# Shaping a minibinder against a ROK family protein

The target, a ROK family protein from Pseudomonadota: MMNQVFQSAVGVDLGGTKLLLRYRDHVLRFETGPDFGAANLRDILKDFIGQYVEPGVVIGIAVPGVVENDTVVACDVLPKLAGWRANTLLCQKVDQVSLVNDANAALHATVIDLASDKTAVTVMVGTAIGCGLMLDGKVFRGARGWAGELGYWPVQASGSQWKRLDDIAGGRHMANRLNVDANQLALLSQQGHPAALEVIAEGGRALGRALGGIINLLNPHRLSVGGGTLKLVRYWAEAQTQIEASAIPSMLKECEIRTVHELEDLVAMGAAQIALTAPR

The starting 94-residue minibinder: SDEEQTPRDAALARELARQLREVLAKMKAVQRRMVDVHEEIQAAGGEERARLKAEHARLFARFMELNSRDWKLFYAYVKTQLRLTELALEAAAR

Modelled complex:
Amino acid sequence: MMNQVFQSAVGVDLGGTKLLLRYRDHVLRFETGPDFGAANLRDILKDFIGQYVEPGVVIGIAVPGVVENDTVVACDVLPKLAGWRANTLLCQKVDQVSLVNDANAALHATVIDLASDKTAVTVMVGTAIGCGLMLDGKVFRGARGWAGELGYWPVQASGSQWKRLDDIAGGRHMANRLNVDANQLALLSQQGHPAALEVIAEGGRALGRALGGIINLLNPHRLSVGGGTLKLVRYWAEAQTQIEASAIPSMLKECEIRTVHELEDLVAMGAAQIALTAPR
Amino acid sequence: SDEEQTPRDAALARELARQLREVLAKMKAVQRRMVDVHEEIQAAGGEERARLKAEHARLFARFMELNSRDWKLFYAYVKTQLRLTELALEAAAR
């Protein structure tokens, strides 16, 4: 018998550079990075839950990378998280844990106002590129829940090597090409630094071509594009140009394109919503 | 109280949804015009091509202004919907 009297949710947005936890009006923020792992996450969650959370809660956890059931199978931006099983968080206070890719959490949040029979795509461009897919009103998971790895889309490269979309258009890789971090890349873009603007423009164009391909492939009612990388000067403008150049005009005309520049706790809210509606 | 908050949040969600439909309709109209202008640019030359590119730039700026308004409304809507879901589940657990 379930002991749950109330159902409320802790929403967790775990990214390659930051972590956000929310429960009702309580919000906690931490920096992350390549050394952030399962022990760090567990300790932070245990403290937050112990301090703020009433018994009988569910947890929704959005992570960057590939998720199968309760397991982080692969996580390029947080490599020490690979292999972590979210159900290790189950305890007297925590009745259920839902683990989801961060792009799928964003998908749930960005389609909440959309009719239940629609096709929608949500693309998140932050440290890396992720994609969530809703086909005919249902989240498309693929054979094992791996659907939506747009950052691995092979793109044309000079010579005989193919690059992934993430290598050109992802925030981490653009910053790395200039030997700066994400904050410095943002500053260089605002200052109009020529080399930074060219890396950013190349990234935007690559993203735009991929988005045009998604429109042609799926004929979606909505395409939502978010993530901190969209704040970079020229990035979205260059993407828009390539969408127009590559998408079938009649499909593009019917596709609601929305950009999401300020994420706040949106991904965490999407994760919480998934957990609240998950099968028991 | 939950009894007062739930009807108030439901009314807020309906009003936000109405406003979202209005702004999204405007965004869609601007986007459709941008697609048409883009196609016209492909067929145009000289001064007409330059005028069309300028029109496209103005449409893009308008679209981004609308998108900023859309995002503010949408964020509030998502937050309200999450709260309504939590309240409904709390009520069902009683």

Two binder helices cover the site. Helix 1 lies against the target's Lys253 and Glu254. Helix 2 crosses the target strand bearing Arg258, follows the helix bearing Met269 and ends near Val5.

Both the complex structures and the binding effects judged from them are computed, not measured. Each step edits the best design so far, called the reference.

## Salt bridges and the central strand

Step 1 changes Arg32 to Lys, Asp70 to Thr and Leu82 to Phe. The first two originally form salt bridges with target Glu254 and Arg258 respectively, while Leu82 touches target Met269, Ala272 and Gln273. Would ordering this variant give me a better binder?

Prediction: No, a far worse one, with no reliable pose. Losing Asp70's charge or crowding position 82 could be responsible, but the edits cannot be separated.

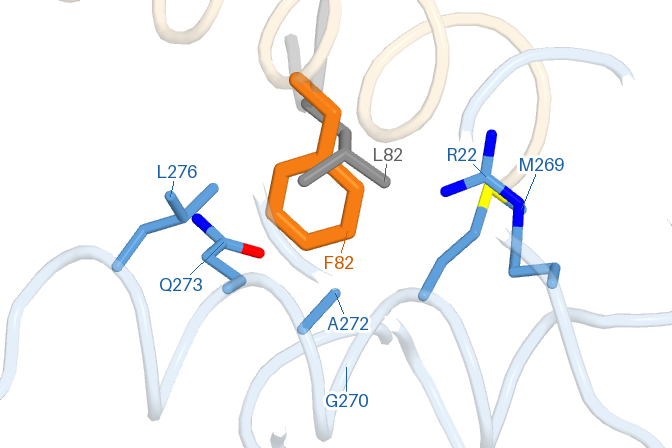
Leu82 to Phe overlaid on the reference pose near target Met269 and Gln273, with the old side chain gray, the new orange and the target blue. Throughout, dashed lines are the polar contacts of just the one model drawn; some don't hold up in repeat predictions, and the text doesn't count them.

Step 2 changes Phe74 to Asp, midway along helix 2. The ring rests against target Ala109, Thr110, Ile112, Asp113 and Arg258. Is it true that this would impair recognition?

Prediction: True, and severely. No convincing complex forms, probably because a carboxylate is costly to bury in this partly nonpolar patch.

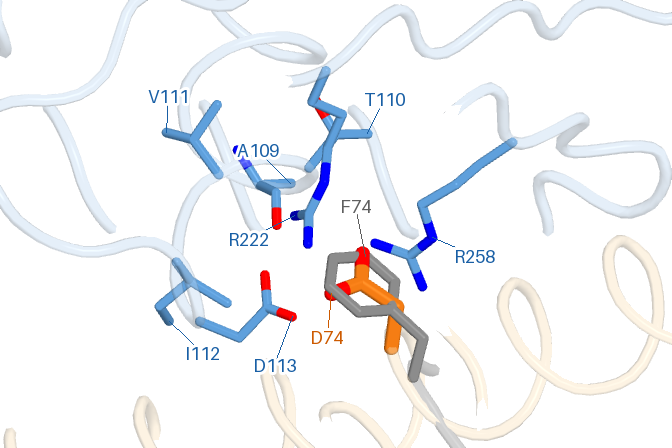
Phe74 to Asp overlaid on the reference pose near target Ile112, Asp113 and Arg258.

Step 3 changes Gln31 to Asn, Asn67 to Asp and Lys79 to Glu. Gln31 hydrogen-bonds to the target backbone at Leu252 and Cys255, Asn67 bonds to target Thr259, and Lys79 touches target Met269. Is this an improvement?

Prediction: Yes, and it becomes the reference. Asn31 keeps only the Leu252 bond, Asp67 still holds Thr259, and Glu79 adds target Val5. The new acids may suit nearby target Arg258 and Arg22, though no edit can take the credit alone.

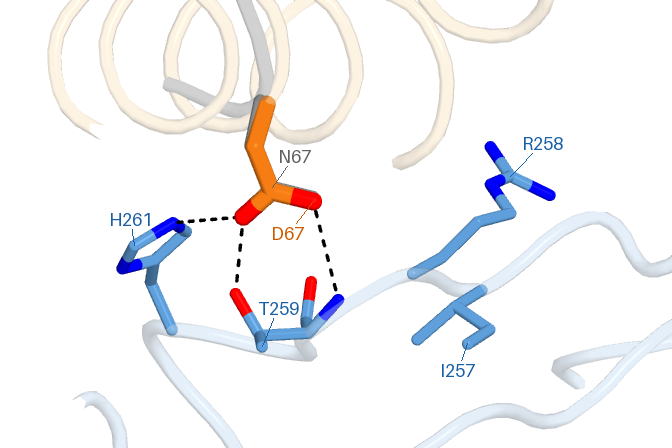
Asn67 to Asp beside target Arg258 and Thr259.

Step 4 changes Phe74 to Leu, replacing the ring that spans target Ala109, Thr110, Ile112, Asp113 and Arg258. Is the variant likely to gain or lose affinity?

Prediction: Likely to gain, and the edit carries forward. Leu74 touches just Thr110 and Arg258, but binder Met27, Phe63 and Val78 now reach target Arg258, Ile257 and Ala109 respectively. A smaller hydrophobic group may let the helices settle closer.

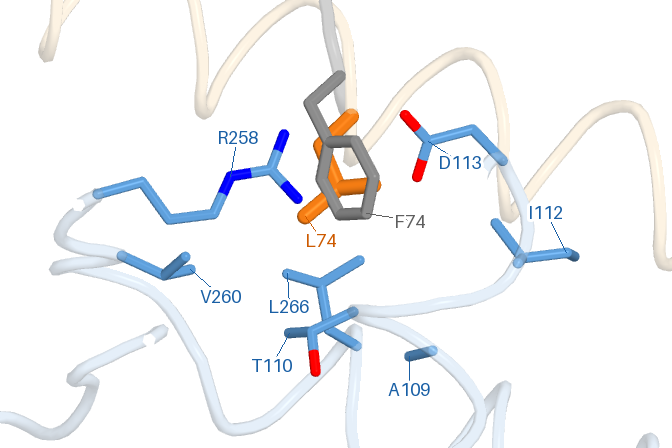
Phe74 to Leu among target Thr110, Ile112 and Arg258.

Step 5 changes Asp36 to Trp on helix 1, where the aspartate forms a salt bridge with target Lys253. Does this bind better or worse?

Prediction: Much worse, without a dependable pose. Trading a charge pair for a bulky, neutral ring is the likely cost.

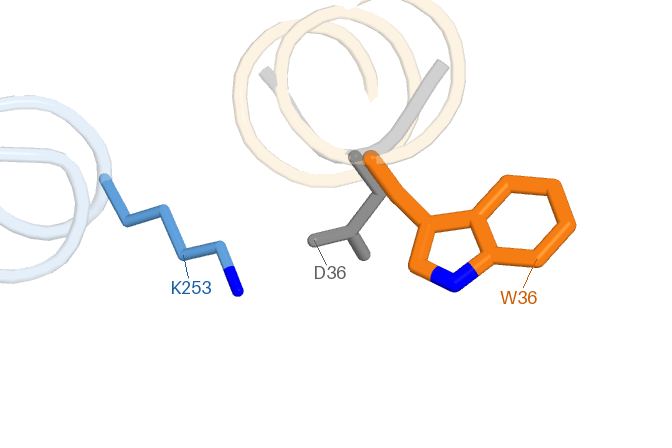
Asp36 to Trp overlaid on the reference pose beside target Lys253.

Step 6 changes Asn31 to Lys, Glu40 to Ala and Asp67 to Asn. Asn31 bonds to target Leu252 and Asp67 to target Thr259, while Glu40 has no lasting contact. Would these edits give me a better binder?

Prediction: No, an equivalent one, so the reference stays. Lys31 adds target Cys255 and Ile257, and Asn67 keeps the Thr259 bonds, but binder Phe63 leaves Ile257. Gains and losses may cancel.

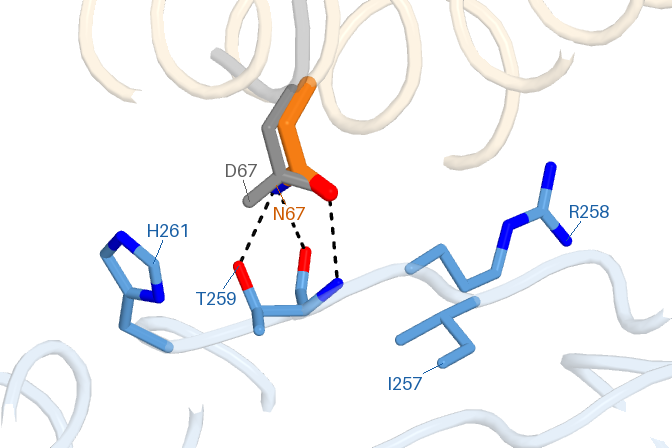
Asp67 to Asn beside target Arg258 and Thr259.

## The edges and the middle of helix 2

Step 7 changes Lys28 to His, Thr85 to Tyr and Ala93 to Phe. Lys28 pairs with target Glu254, Thr85 hydrogen-bonds to target Gln273, and Ala93 touches target Val5 and Phe6. Is it true that recognition would suffer?

Prediction: True, it would be impaired. His28 lacks the salt bridge, Tyr85 gives up the Gln273 bond and lies against target Leu276 and Thr277, and Phe93 finds no stable partner. Any of these losses could contribute.

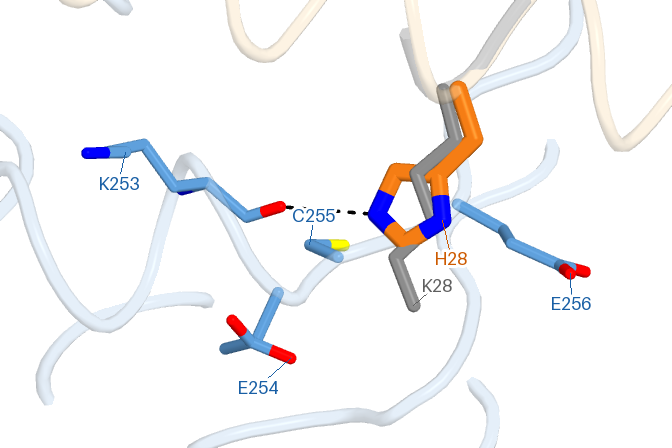
Lys28 to His near target Lys253 and Glu254.

Step 8 changes Trp71 to Tyr, Leu74 to Tyr and Val78 to Met. Trp71 covers target Val260 and Glu262, Leu74 meets target Thr110 and Arg258, and Val78 touches target Ala109, Leu266 and Met269. Does this improve on the reference?

Prediction: No, it falls far behind, with no clear placement. Larger side chains at 74 and 78 may overfill the interface.

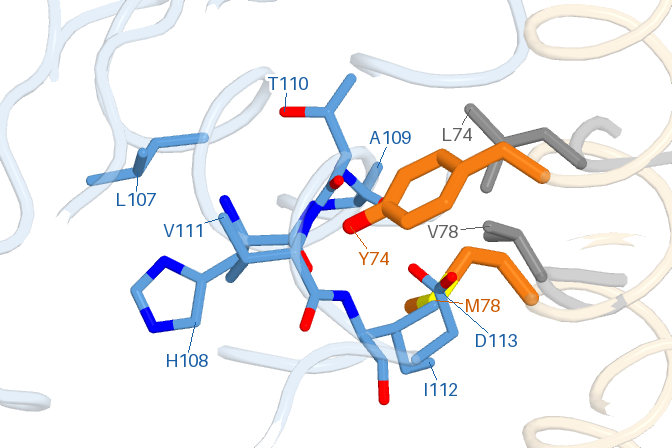
Leu74 to Tyr and Val78 to Met overlaid on the reference pose near target Ala109, Thr110 and Ile112.

Step 9 changes only Trp71 to Ile, replacing the ring over target Val260 and Glu262. Is affinity likely to rise or fall?

Prediction: Likely to fall sharply, and the pose becomes uncertain. Short, branched isoleucine probably cannot cover the same surface, and its side chain offers no hydrogen bonds in exchange.

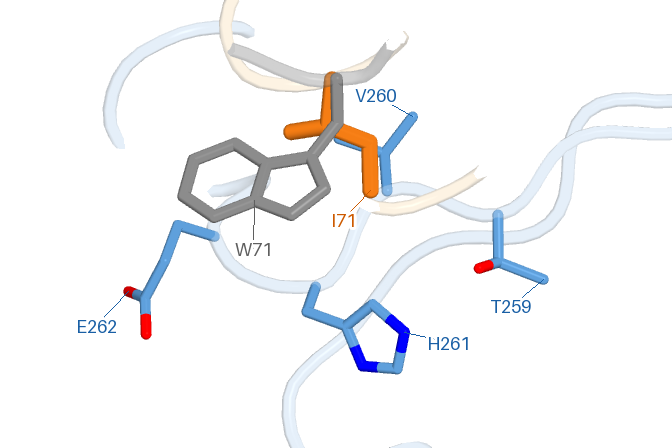
Trp71 to Ile overlaid on the reference pose near target Val260 and Glu262.

Step 10 changes His56 to Asn, Tyr77 to Lys and Glu90 to Trp. His56 hydrogen-bonds to target Glu244, Tyr77 lies on target Ile112 and Asp113, and Glu90 touches target Phe6. Is binding better or worse?

Prediction: Far worse. With no trustworthy pose and edits spread along helix 2, the cause remains unresolved.

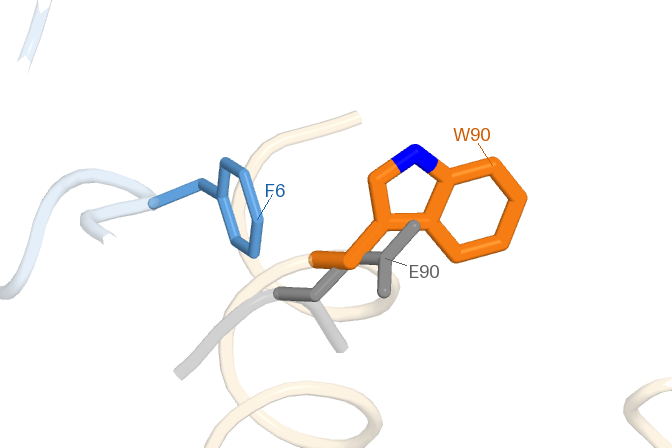
Glu90 to Trp overlaid on the reference pose beside target Phe6.

Step 11 changes Asn31 to Gln on helix 1, where the shorter amide bonds to the backbone of target Leu252. Would ordering this give me a better binder?

Prediction: No, an equivalent one, and Asn31 stays. Gln31 also reaches target Cys255 and Ile257, while binder Phe63 loses Ile257. Asparagine, glutamine and lysine all keep the Leu252 bond, which may explain the tolerance here.

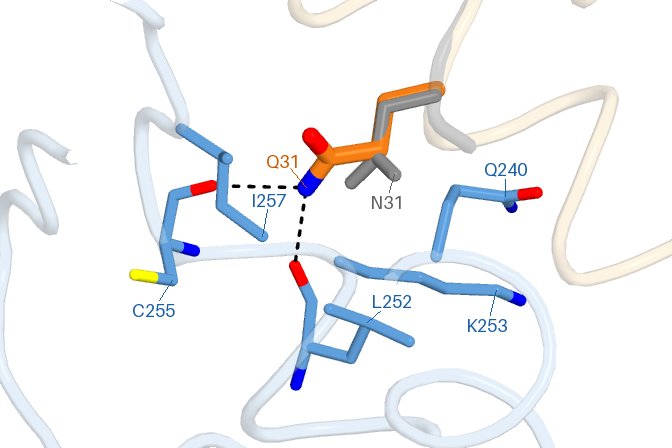
Asn31 to Gln near target Leu252, Cys255 and Ile257.

Step 12 changes Arg32 to Gln, Trp71 to Arg and Glu79 to Tyr. In the reference, Arg32 and Glu79 form salt bridges with target Glu254 and Arg22 respectively, and Trp71 covers target Val260 and Glu262. Is it true that this would impair recognition?

Prediction: True, greatly, and no credible pose emerges. Removing both charge pairs is a plausible cause, though Arg71 may share the blame.

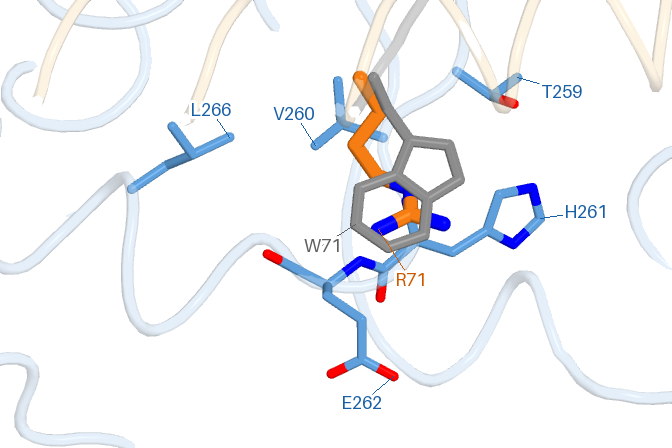
Trp71 to Arg overlaid on the reference pose near target Val260, His261 and Glu262.

Step 13 changes Trp71 to Asn, Leu74 to Glu and Val78 to Trp. The original trio forms a hydrophobic ridge against target residues including Val260, Arg258 and Leu266. Is this variant an improvement?

Prediction: No, a large setback, with no settled binding mode. Glu74 may bury a charge, as suspected for Asp74, and Trp78 may be too big.

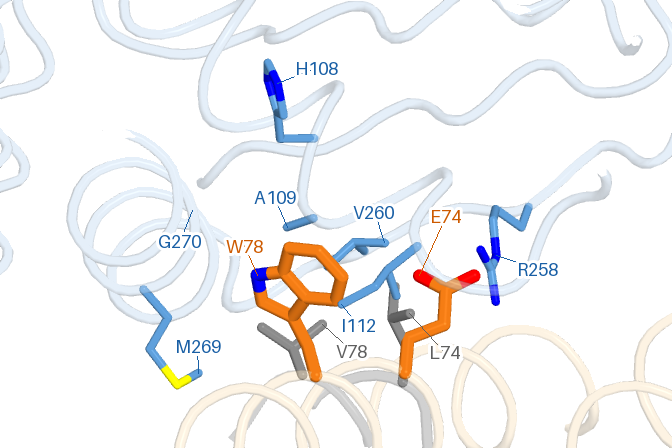
Val78 to Trp and Leu74 to Glu overlaid on the reference pose near target Ala109, Arg258 and Met269.

## The target's loops and their neighbors

Step 14 changes Ala93 to Gln at the binder's tip, where alanine touches target Val5 and Phe6. Is it likely to gain or lose affinity?

Prediction: Likely neither, so the reference stands. Gln93 bonds to the Val5 backbone but leaves Phe6, apparently an even trade.

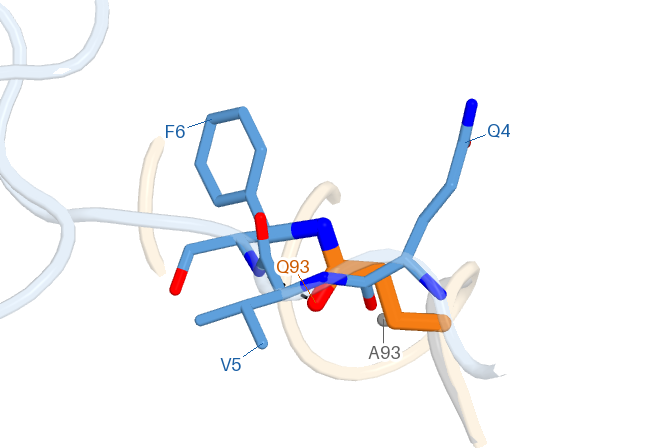
Ala93 to Gln beside target Val5 and Phe6.

Step 15 changes Trp71 to Glu and Glu90 to Arg. Trp71 rests on target Val260 and Glu262, and Glu90 on target Phe6. Does this variant bind better or worse?

Prediction: Better, and it becomes the reference. Glu71 keeps contact with Val260 and hydrogen-bonds to the target backbone at His261 and Glu262. Arg90 bonds to the backbone of target Gln7, despite the like charge of target Arg24 nearby. Backbone bonds may repay the lost ring as isoleucine could not, but neither edit is tested alone.

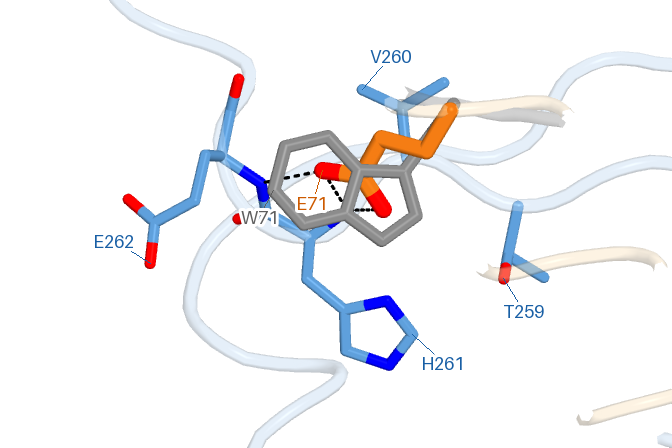
Trp71 to Glu beside target Val260, His261 and Glu262.

Step 16 changes Met27 to Asn, His38 to Tyr and Leu74 to Tyr. Met27 touches target Arg258, His38 meets target Glu244, and Leu74 sits against target Arg258 and Leu266. Would ordering this give me a better binder?

Prediction: No, a far worse one that cannot be placed reliably. Tyr74 again accompanies a large loss, perhaps by burying its hydroxyl, although other edits are present both times.

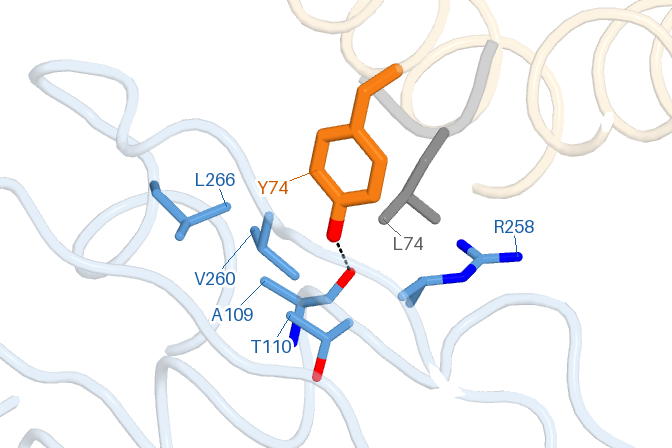
Leu74 to Tyr overlaid on the reference pose near target Thr110, Arg258 and Leu266.

## What the whole site wants

The best design comes from step 15 and is predicted to bind far better than the start. It carries Asn31, Asp67, Glu71, Leu74, Glu79 and Arg90.

Its sequence: SDEEQTPRDAALARELARQLREVLAKMKAVNRRMVDVHEEIQAAGGEERARLKAEHARLFARFMELDSRDEKLLYAYVETQLRLTELALRAAAR

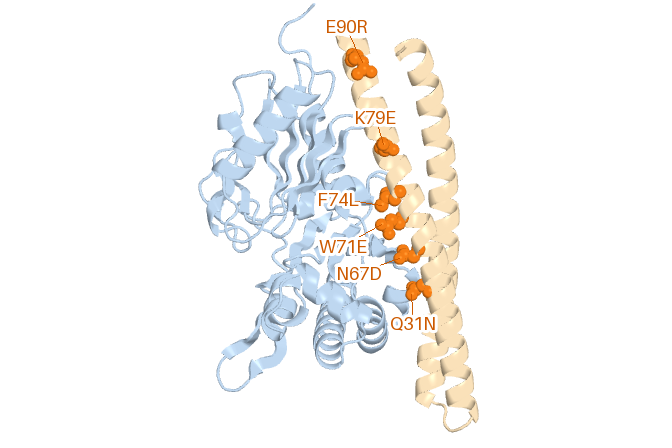
The final complex, with the target pale blue, the binder pale orange and side chains that differ from the start as orange spheres.

The predictions favor a compact hydrophobic center on binder helix 2. Leucine beats phenylalanine at 74, with Val78 and Leu82 continuing the surface toward target Met269. Position 71 appears to need either a broad ring or a glutamate that reaches the target backbone, the latter favored together with Arg90.

Around that center, the favored design matches charges: binder Lys28 and Arg32 with target Glu254, and binder Asp36, Asp70 and Glu79 with target Lys253, Arg258 and Arg22 respectively. Binder His56, Asp67 and Thr85 add hydrogen bonds, while positions 31 and 93 allow some variation.

The clearest things to avoid, each predicted from a single edit, are aspartate at 74, isoleucine at 71 and tryptophan in place of Asp36. Combined edits also argue, less firmly, against tyrosine or glutamate at 74, extra bulk at 78 and removing the surrounding salt bridges.